# Side-chain swaps in a nanobody against a gamma-butyrobetaine hydroxylase-like domain

Target sequence: MSDAPANIRALQSEQILELTWENQAAVRIPYKHLRGECPCASCRNEWTGELILDPSTIRPDLKLEGMEPIGNYAIRLGWNDGHSSGLYTWETLERLALPFRG

Starting nanobody sequence: QVQLVESGGGLVQPGGSLRLSCAASGFSSYDVIVFDMGWFRQAPGQGLEAVAAIRVSDGSTYYADSVKGRFTISRDNSKNTLYLQMNSLRAEDTAVYYCAAHVLYKGPDFELERYWGQGTLVTVSS

Structure prediction before any mutation:
Amino acid sequence: MSDAPANIRALQSEQILELTWENQAAVRIPYKHLRGECPCASCRNEWTGELILDPSTIRPDLKLEGMEPIGNYAIRLGWNDGHSSGLYTWETLERLALPFRG
Amino acid sequence: QVQLVESGGGLVQPGGSLRLSCAASGFSSYDVIVFDMGWFRQAPGQGLEAVAAIRVSDGSTYYADSVKGRFTISRDNSKNTLYLQMNSLRAEDTAVYYCAAHVLYKGPDFELERYWGQGTLVTVSS
Repeated sequence: MSDAPANIRALQSEQILELTWENQAAVRIPYKHLRGECPCASCRNEWTGELILDPSTIRPDLKLEGMEPIGNYAIRLGWNDGHSSGLYTWETLERLALPFRG
Repeated sequence: QVQLVESGGGLVQPGGSLRLSCAASGFSSYDVIVFDMGWFRQAPGQGLEAVAAIRVSDGSTYYADSVKGRFTISRDNSKNTLYLQMNSLRAEDTAVYYCAAHVLYKGPDFELERYWGQGTLVTVSS
């Protein structure tokens, strides 16, 4: 079971979410990747995992408007396109981070 | 530096009570948002278990099923202190108890940090 990162930074001008787990180097995930991989039912089929969201519709000026911890297992990300229904579990964040680790 | 310091642990007989405290200090004069504070525990050879939490904005609480009705979480805003009142203690409550907090620093960028105390040992034994 994955634990929460010790630190999460939203670098708004760079459009990057930076995550640091204990005893690991920080990893930087682009906003476009997080938005495009949003796990909510509007963006991804709950049953098949198939992407519903068209990646070409993701606005180039993405910003986070909020980050909210949910219990002890996830964060909710709110975007400036009005989308805020995505719950990213710590396991999901670790999986999404893998391609961006050195 | 931000610190969470637990106190109040010790040895108690089954059926007894203890009150844990967590003093929070070192939060700067910056405007910060504390989302939640809570208690976790770890028994020997086991993983961390979330015990109880309180959401700062509205005071709503969470309790693990194993402690519901026996433990009460509360917070004293004026002293930045979190409490856990533990009643009707059982042997399975034996663990190191940790205080934790999620804190968001809001500025041009966002920064979310999770802070932990060093833990306080609770032993329930006859």

The target is a gamma-butyrobetaine hydroxylase-like N-terminal domain-containing protein. The site centers on two of its strands, A6 to L11 and E65 to P69. The nanobody's CDR3 loop runs along the first, pairing backbone to backbone, and reaches across to the second, which CDR1 and CDR2 also touch. Numbering is sequential along each chain and follows no antibody scheme.

All structures and binding outcomes here are computed predictions, with nothing measured. Each candidate makes one or more swaps in the parent, meaning the best nanobody so far.

Candidate 1. In CDR3, P108 grazes target Q12, D109 rests on target A10 and L11 and hydrogen-bonds to the Q12 backbone, and E111 lies against target N7 and R9, hydrogen-bonding to N7. Do P108I, D109I and E111Y together improve, impair or maintain binding? Prediction: They likely impair it severely. No reliable bound structure emerges. Losing two hydrogen-bonding carboxylates may be responsible, but the swaps cannot be judged separately.

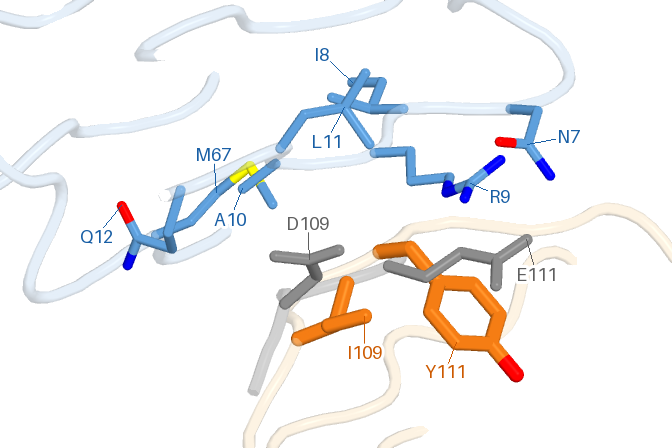
E111Y and D109I beside target N7 to Q12, with old side chains in gray, new ones in orange and target residues in blue. Only one of the repeated predictions is pictured each time, with dashes for its possible hydrogen bonds; only those that persist from model to model count as bonds in the text.

Candidate 2. CDR1 residue D36 brushes target P69. In CDR3, F110 contacts target A10 and L64 through M67, while L112 contacts target I8 and P69. Does binding get worse or better with D36E, F110L and L112Q? Prediction: Much worse, most likely. The nanobody cannot be placed with confidence. A polar glutamine between nonpolar target residues is a plausible cause, though the other swaps could contribute.

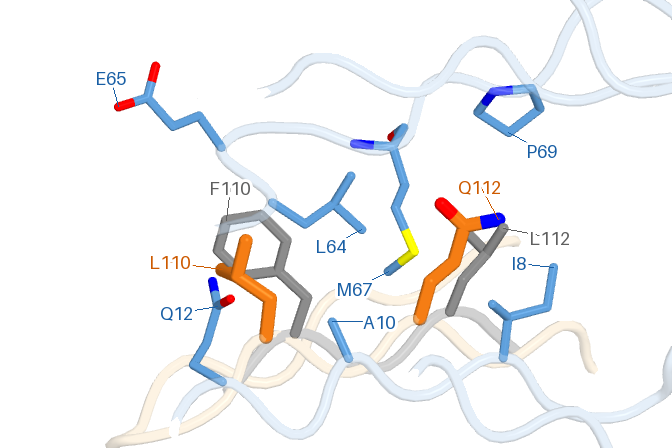
F110L and L112Q with target I8, A10, L64, M67 and P69.

Candidate 3. D36N replaces the acid at the edge of target P69 with a neutral amide. Should we expect a boost in binding? Prediction: No, expect little change. N36 lightly touches target P69 and G71, and binder R55 loses its hydrogen bond to the P69 backbone. The charge at 36 seems to matter little, and the swap is not kept.

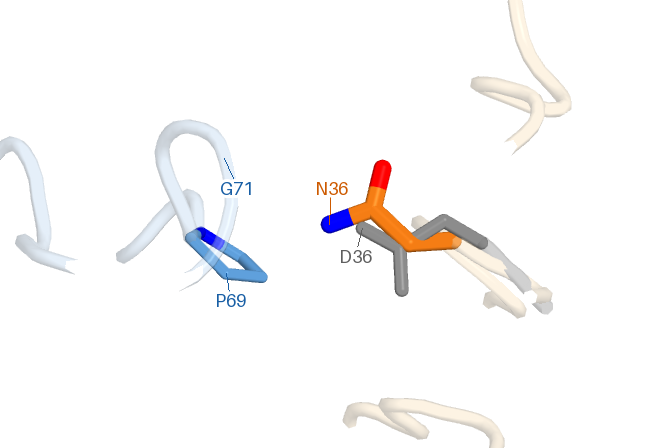
D36N near target P69 and G71.

Candidate 4. P108V replaces the CDR3 proline that skims target Q12. What is its impact on binding strength? Prediction: Binding strength is essentially unaffected, so the parent stays. Valine touches Q12 just as lightly, which suggests that the loop does not depend on proline's rigid ring here.

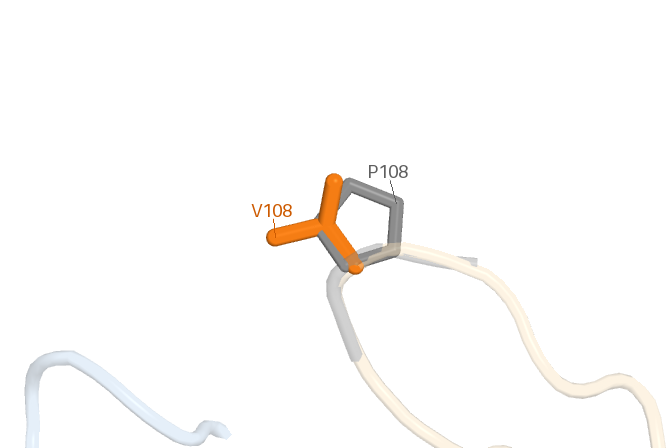
P108V, with no target residue close enough to be drawn.

Candidate 5. L112V shortens the side chain that sits against target I8 and P69, at a position whose backbone pairs with I8. Should we worry about binding? Prediction: Yes, it is expected to worsen sharply. No dependable complex forms in the model. Valine is still hydrophobic, but it branches closer to the backbone and probably cannot fill the space that leucine reaches.

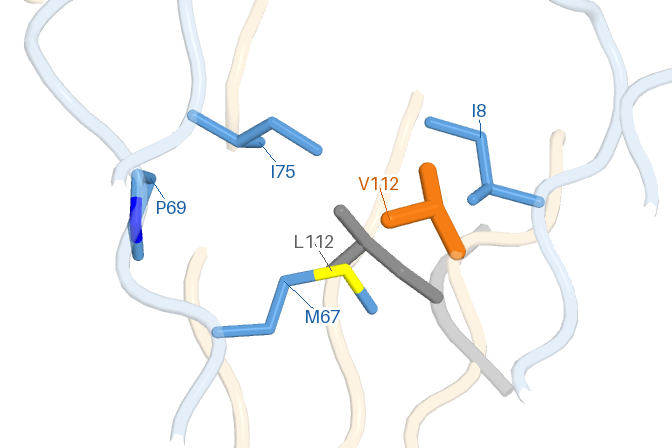
L112V with target I8, M67, P69 and I75.

Candidate 6. F110 pairs its backbone with target A10 and presses against A10 and L64 through M67. Does F110N improve, impair or maintain binding? Prediction: It likely impairs binding greatly. The bound arrangement becomes uncertain. Asparagine offers the same backbone groups, so the loss probably comes from trading a broad nonpolar surface for a small polar one.

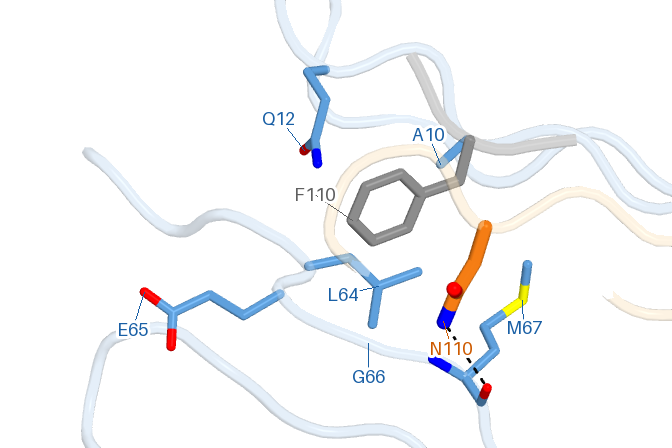
F110N with target A10, Q12 and L64 to M67.

Candidate 7. CDR1 residue F35 leans on target E68 and P69, D109 meets target A10 through Q12, and L112 meets target I8 and P69. Is binding worse or better with F35H, D109N and L112M? Prediction: Far worse, most likely. There is no trustworthy complex to inspect. Each swap roughly preserves size, but together they alter polarity, charge and flexibility at the interface, and none can be singled out.

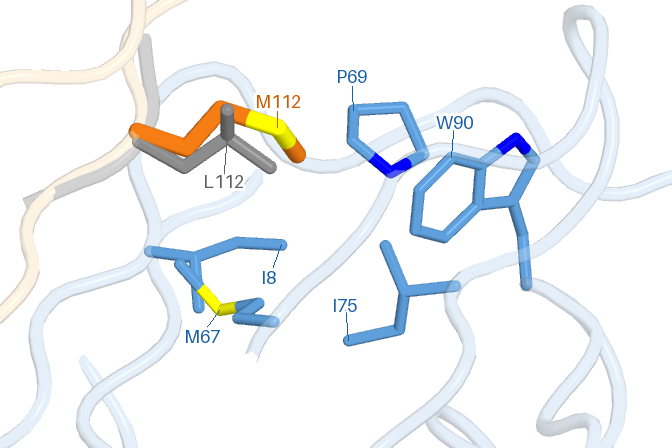
L112M with target I8, M67, P69, I75 and W90.

Candidate 8. L112Y puts an aromatic ring where leucine touches target I8 and P69. Should we expect it to boost binding? Prediction: No, expect a steep decline. The nanobody finds no convincing position. Since the smaller valine also fares badly, this spot appears to select for shape, and tyrosine may be too bulky or too polar at its tip.

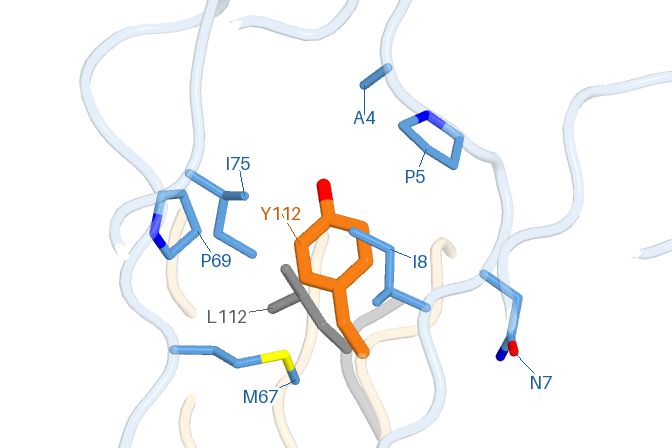
L112Y among target residues including I8, M67, P69 and I75.

Candidate 9. H102, near the start of CDR3, rests against target P69. How does H102F affect binding strength? Prediction: Modelled binding strength increases, and this candidate becomes the parent. F102 keeps the P69 contact. A less polar aromatic ring plausibly suits the hydrocarbon face of proline better than histidine does.

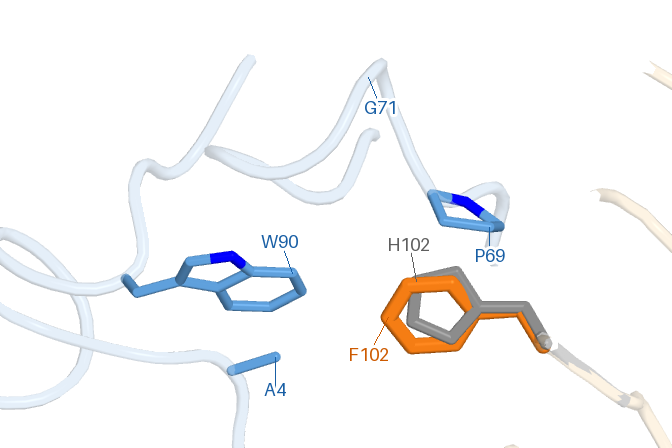
H102F with target A4, P69, G71 and W90.

Candidate 10. CDR2 residue R55 forms a salt bridge with target E68 and a hydrogen bond to the P69 backbone, while D109 and E111 hydrogen-bond to target Q12 and N7, respectively. Are R55K, D109T and E111L cause for worry? Prediction: Yes, binding is expected to worsen greatly. No reliable placement results. Lysine keeps the charge but changes the bonding geometry, and both acids disappear, so several polar links may weaken at once.

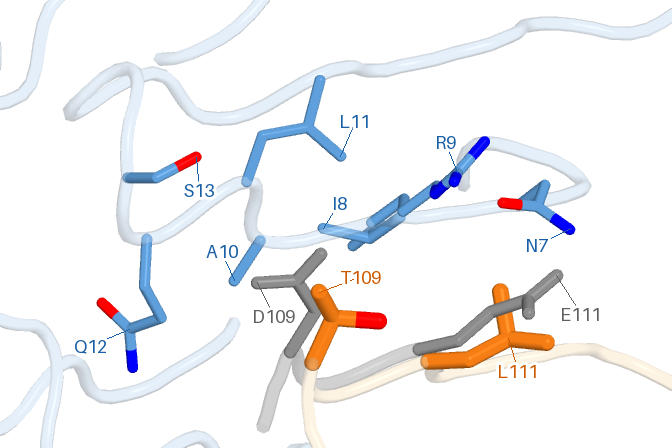
E111L and D109T along target N7 to S13.

Candidate 11. CDR3 residue K106 has no consistent contact with the target. Does K106R improve, impair or maintain binding? Prediction: It likely maintains binding, and the parent is unchanged. Arginine finds no steady partner either, so exchanging one positive side chain for another presumably goes unnoticed at the interface.

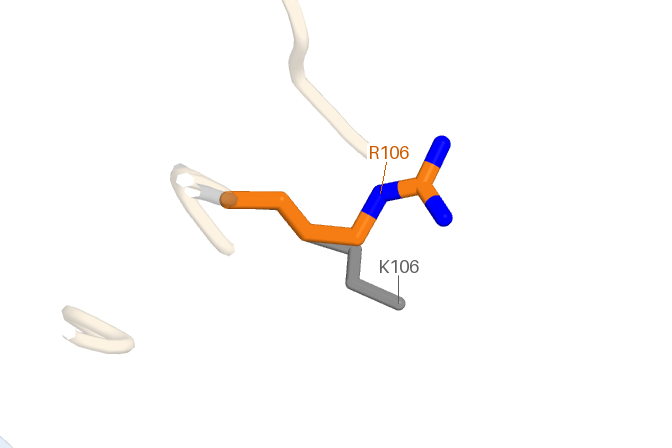
K106R, with no target residue near enough to appear.

Candidate 12. CDR3 residue L104 makes only glancing contact with target M67. Does binding get worse or better with L104V? Prediction: Much worse, most likely. V104 grazes target M67 and P69, and binder L112 gains a backbone hydrogen bond to target N7. These contacts do not explain the drop. One possibility is that leucine supports the shape of CDR3.

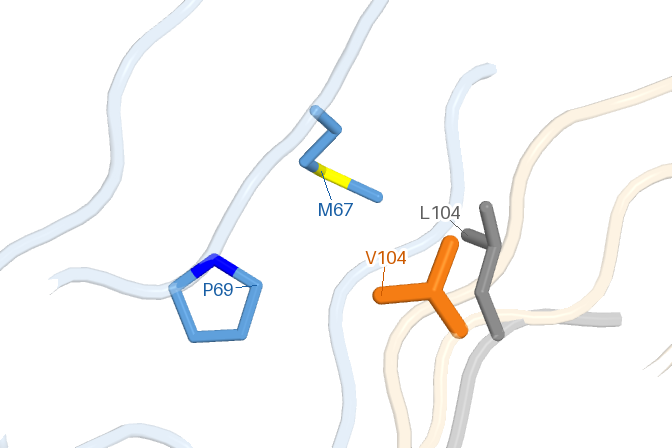
L104V near target M67 and P69.

Candidate 13. E111 contacts target N7 and R9, and L112 contacts target I8 and P69. E113, which hydrogen-bonds to target N7 in the starting design, only brushes A6 and N7 in this parent. Should we expect a boost from E111P, L112F and E113D? Prediction: No, expect a large decline in binding. The complex is too uncertain to interpret. Proline may distort the paired backbone and phenylalanine may crowd position 112, but neither effect is isolated.

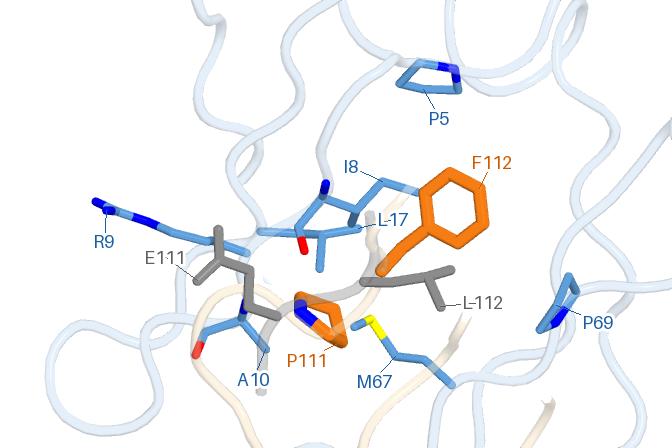
L112F and E111P laid onto the parent's pose, with target I8, R9, A10, M67 and P69.

Candidate 14. L112Y returns, now alongside F102, in a parent whose leucine still lies against target I8 and P69. What is its impact on binding strength? Prediction: Computed binding strength decreases sharply. Again no credible bound structure appears. The swap at 102 apparently does nothing to accommodate tyrosine at 112.

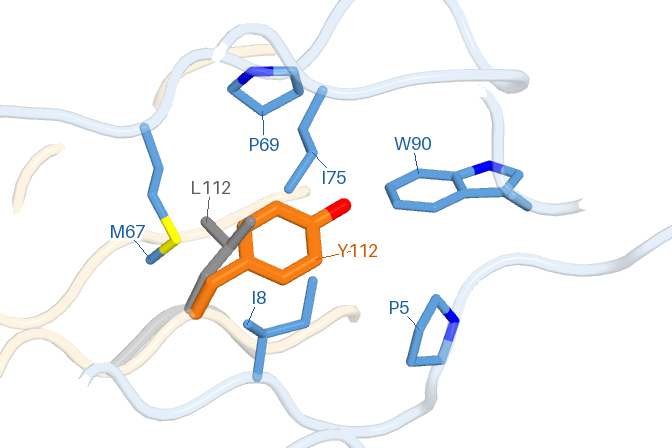
L112Y with target P5, I8, M67, P69, I75 and W90.

Candidate 15. E113T puts a short hydroxyl-bearing side chain where glutamate skims target A6 and N7. Should we worry about binding? Prediction: No, the swap should enhance it, and this candidate becomes the parent. T113 hydrogen-bonds to target N7, although binder R114 loses its backbone pairing with target A6. Threonine favors extended strands and is less flexible than glutamate, which may help it hold a nearby partner.

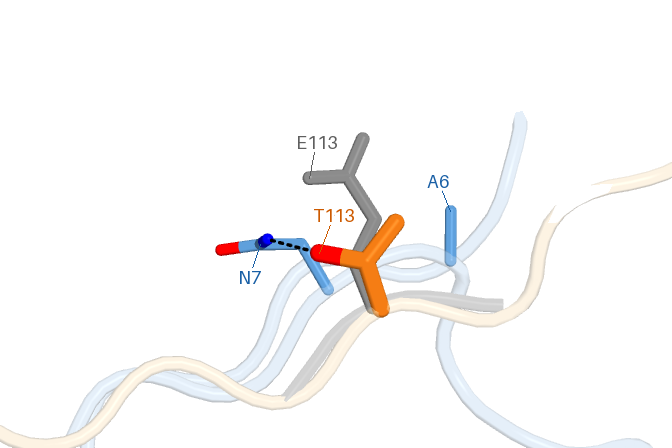
E113T beside target A6 and N7.

Candidate 16. CDR1 residue S28 has no lasting target contact, and K106 now grazes target E65. F110 pairs with the backbone of target A10 and contacts A10 and E65 through M67. Do S28T, K106R and F110L improve, impair or maintain binding? Prediction: They likely improve it, and all three pass into the parent. T28 still lacks a partner, and R106 still only grazes E65. L110 keeps the backbone pairing and sits against target A10, L64, G66 and M67. Leucine may fit this patch better, but no candidate tests it alone, so the gain belongs to the group.

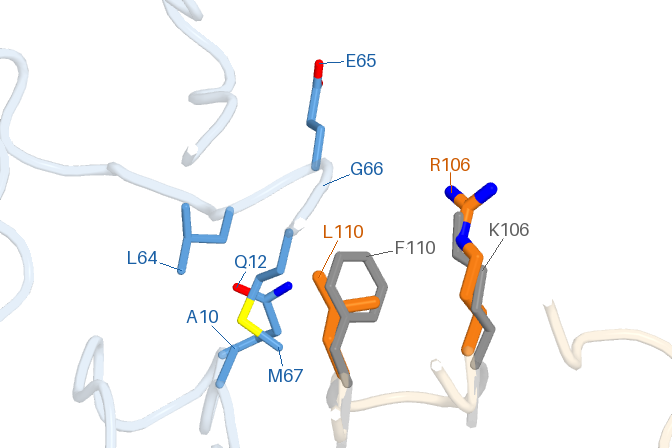
F110L and K106R with target A10, Q12 and L64 to M67.

Candidate 17. In the new parent, L104 still makes only slight contact with target M67. Is binding worse or better with L104V in this setting? Prediction: Far worse, most likely. V104 touches M67 just as lightly, but binder L110 loses its packing against target A10, and L112 loses its packing against target I8. Binder F102 gains contact with target A4, and R114 regains its backbone bond to target A6. These scattered shifts suggest that L104 helps position the rest of the loop.

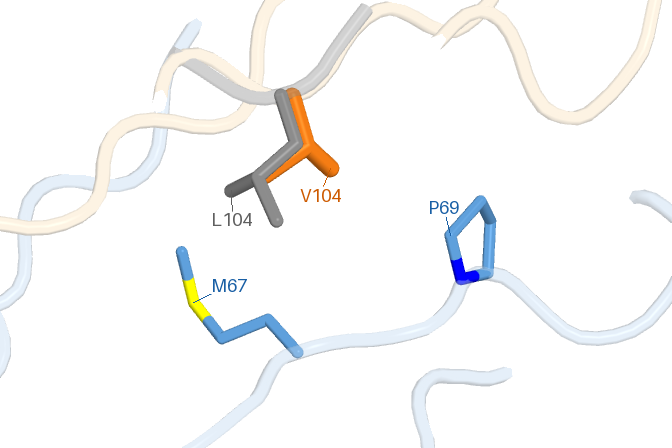
L104V beside target M67 and P69.

Candidate 18. L104 and P108 lightly touch target M67 and Q12, respectively, while L112 nestles against target I8 and P69. Should we expect L104D, P108L and L112F to boost binding? Prediction: No, expect a large decline. No bound arrangement is reliable. Two leucines that are sensitive to single swaps change together here, so either the new charge or the added bulk could be the cause.

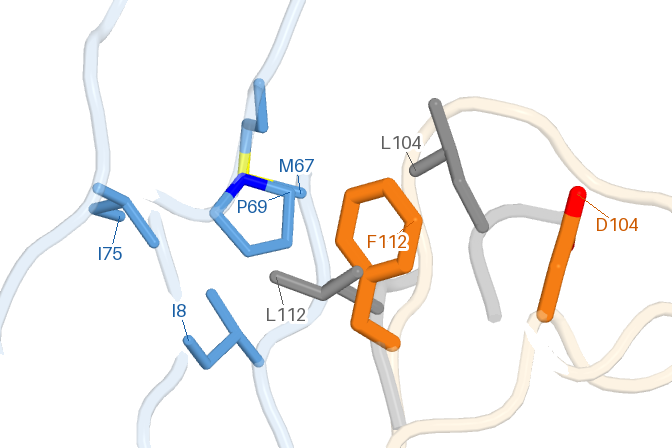
L112F and L104D with target I8, M67, P69 and I75.

Candidate 19. CDR1 residue D31 makes no regular contact with the target. What does D31G do to binding strength? Prediction: Binding strength stays about the same, and the swap is not kept. G31 has no steady partner either. Binder R114 recovers its backbone bond to target A6, which suggests that this bond alone counts for little.

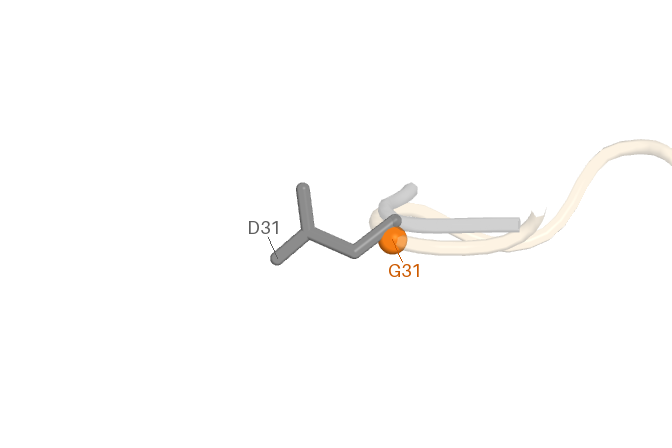
D31G, with no target residue within drawing range.

The best design is candidate 16, which carries S28T, H102F, K106R, F110L and E113T. It is predicted to bind far better than the starting nanobody, with moderate confidence in the modelled interface.

Final nanobody sequence: QVQLVESGGGLVQPGGSLRLSCAASGFTSYDVIVFDMGWFRQAPGQGLEAVAAIRVSDGSTYYADSVKGRFTISRDNSKNTLYLQMNSLRAEDTAVYYCAAFVLYRGPDLELTRYWGQGTLVTVSS

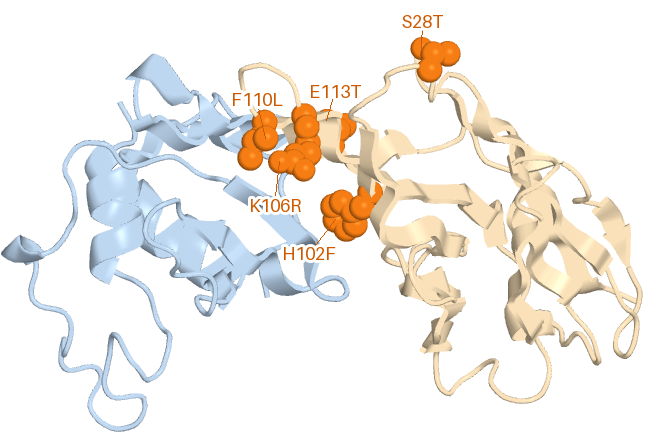
The whole final complex, with the target in pale blue, the binder in pale orange and the side chains that differ from the start as orange spheres.

For this target, the predictions favor a CDR3 that pairs with the backbone of target A10 and I8 through binder positions 110 and 112. Position 112 prefers leucine against target I8 and P69: valine and tyrosine each fare badly alone, as does every combination that replaces it. Position 110 calls for a sizable hydrophobic side chain, leucine or phenylalanine, against target A10 and the L64 to M67 stretch.

Around this core, the predictions favor phenylalanine at 102 against target P69, threonine at 113 bonding to target N7, and leucine at 104 despite its slight contact. The best design also keeps D109 and E111 along the first target strand, F35 against target M67 through P69, and R55 bridged to target E68, while framework F40 touches target N72. The first four change only in groups and F40 never changes, so their individual importance is unknown.

The models argue against a small polar residue at 110, resizing 112, shortening 104, or removing several polar contacts together. Single swaps at binder positions 31, 36, 106 and 108 leave predicted binding about the same, so these appear to offer the most freedom.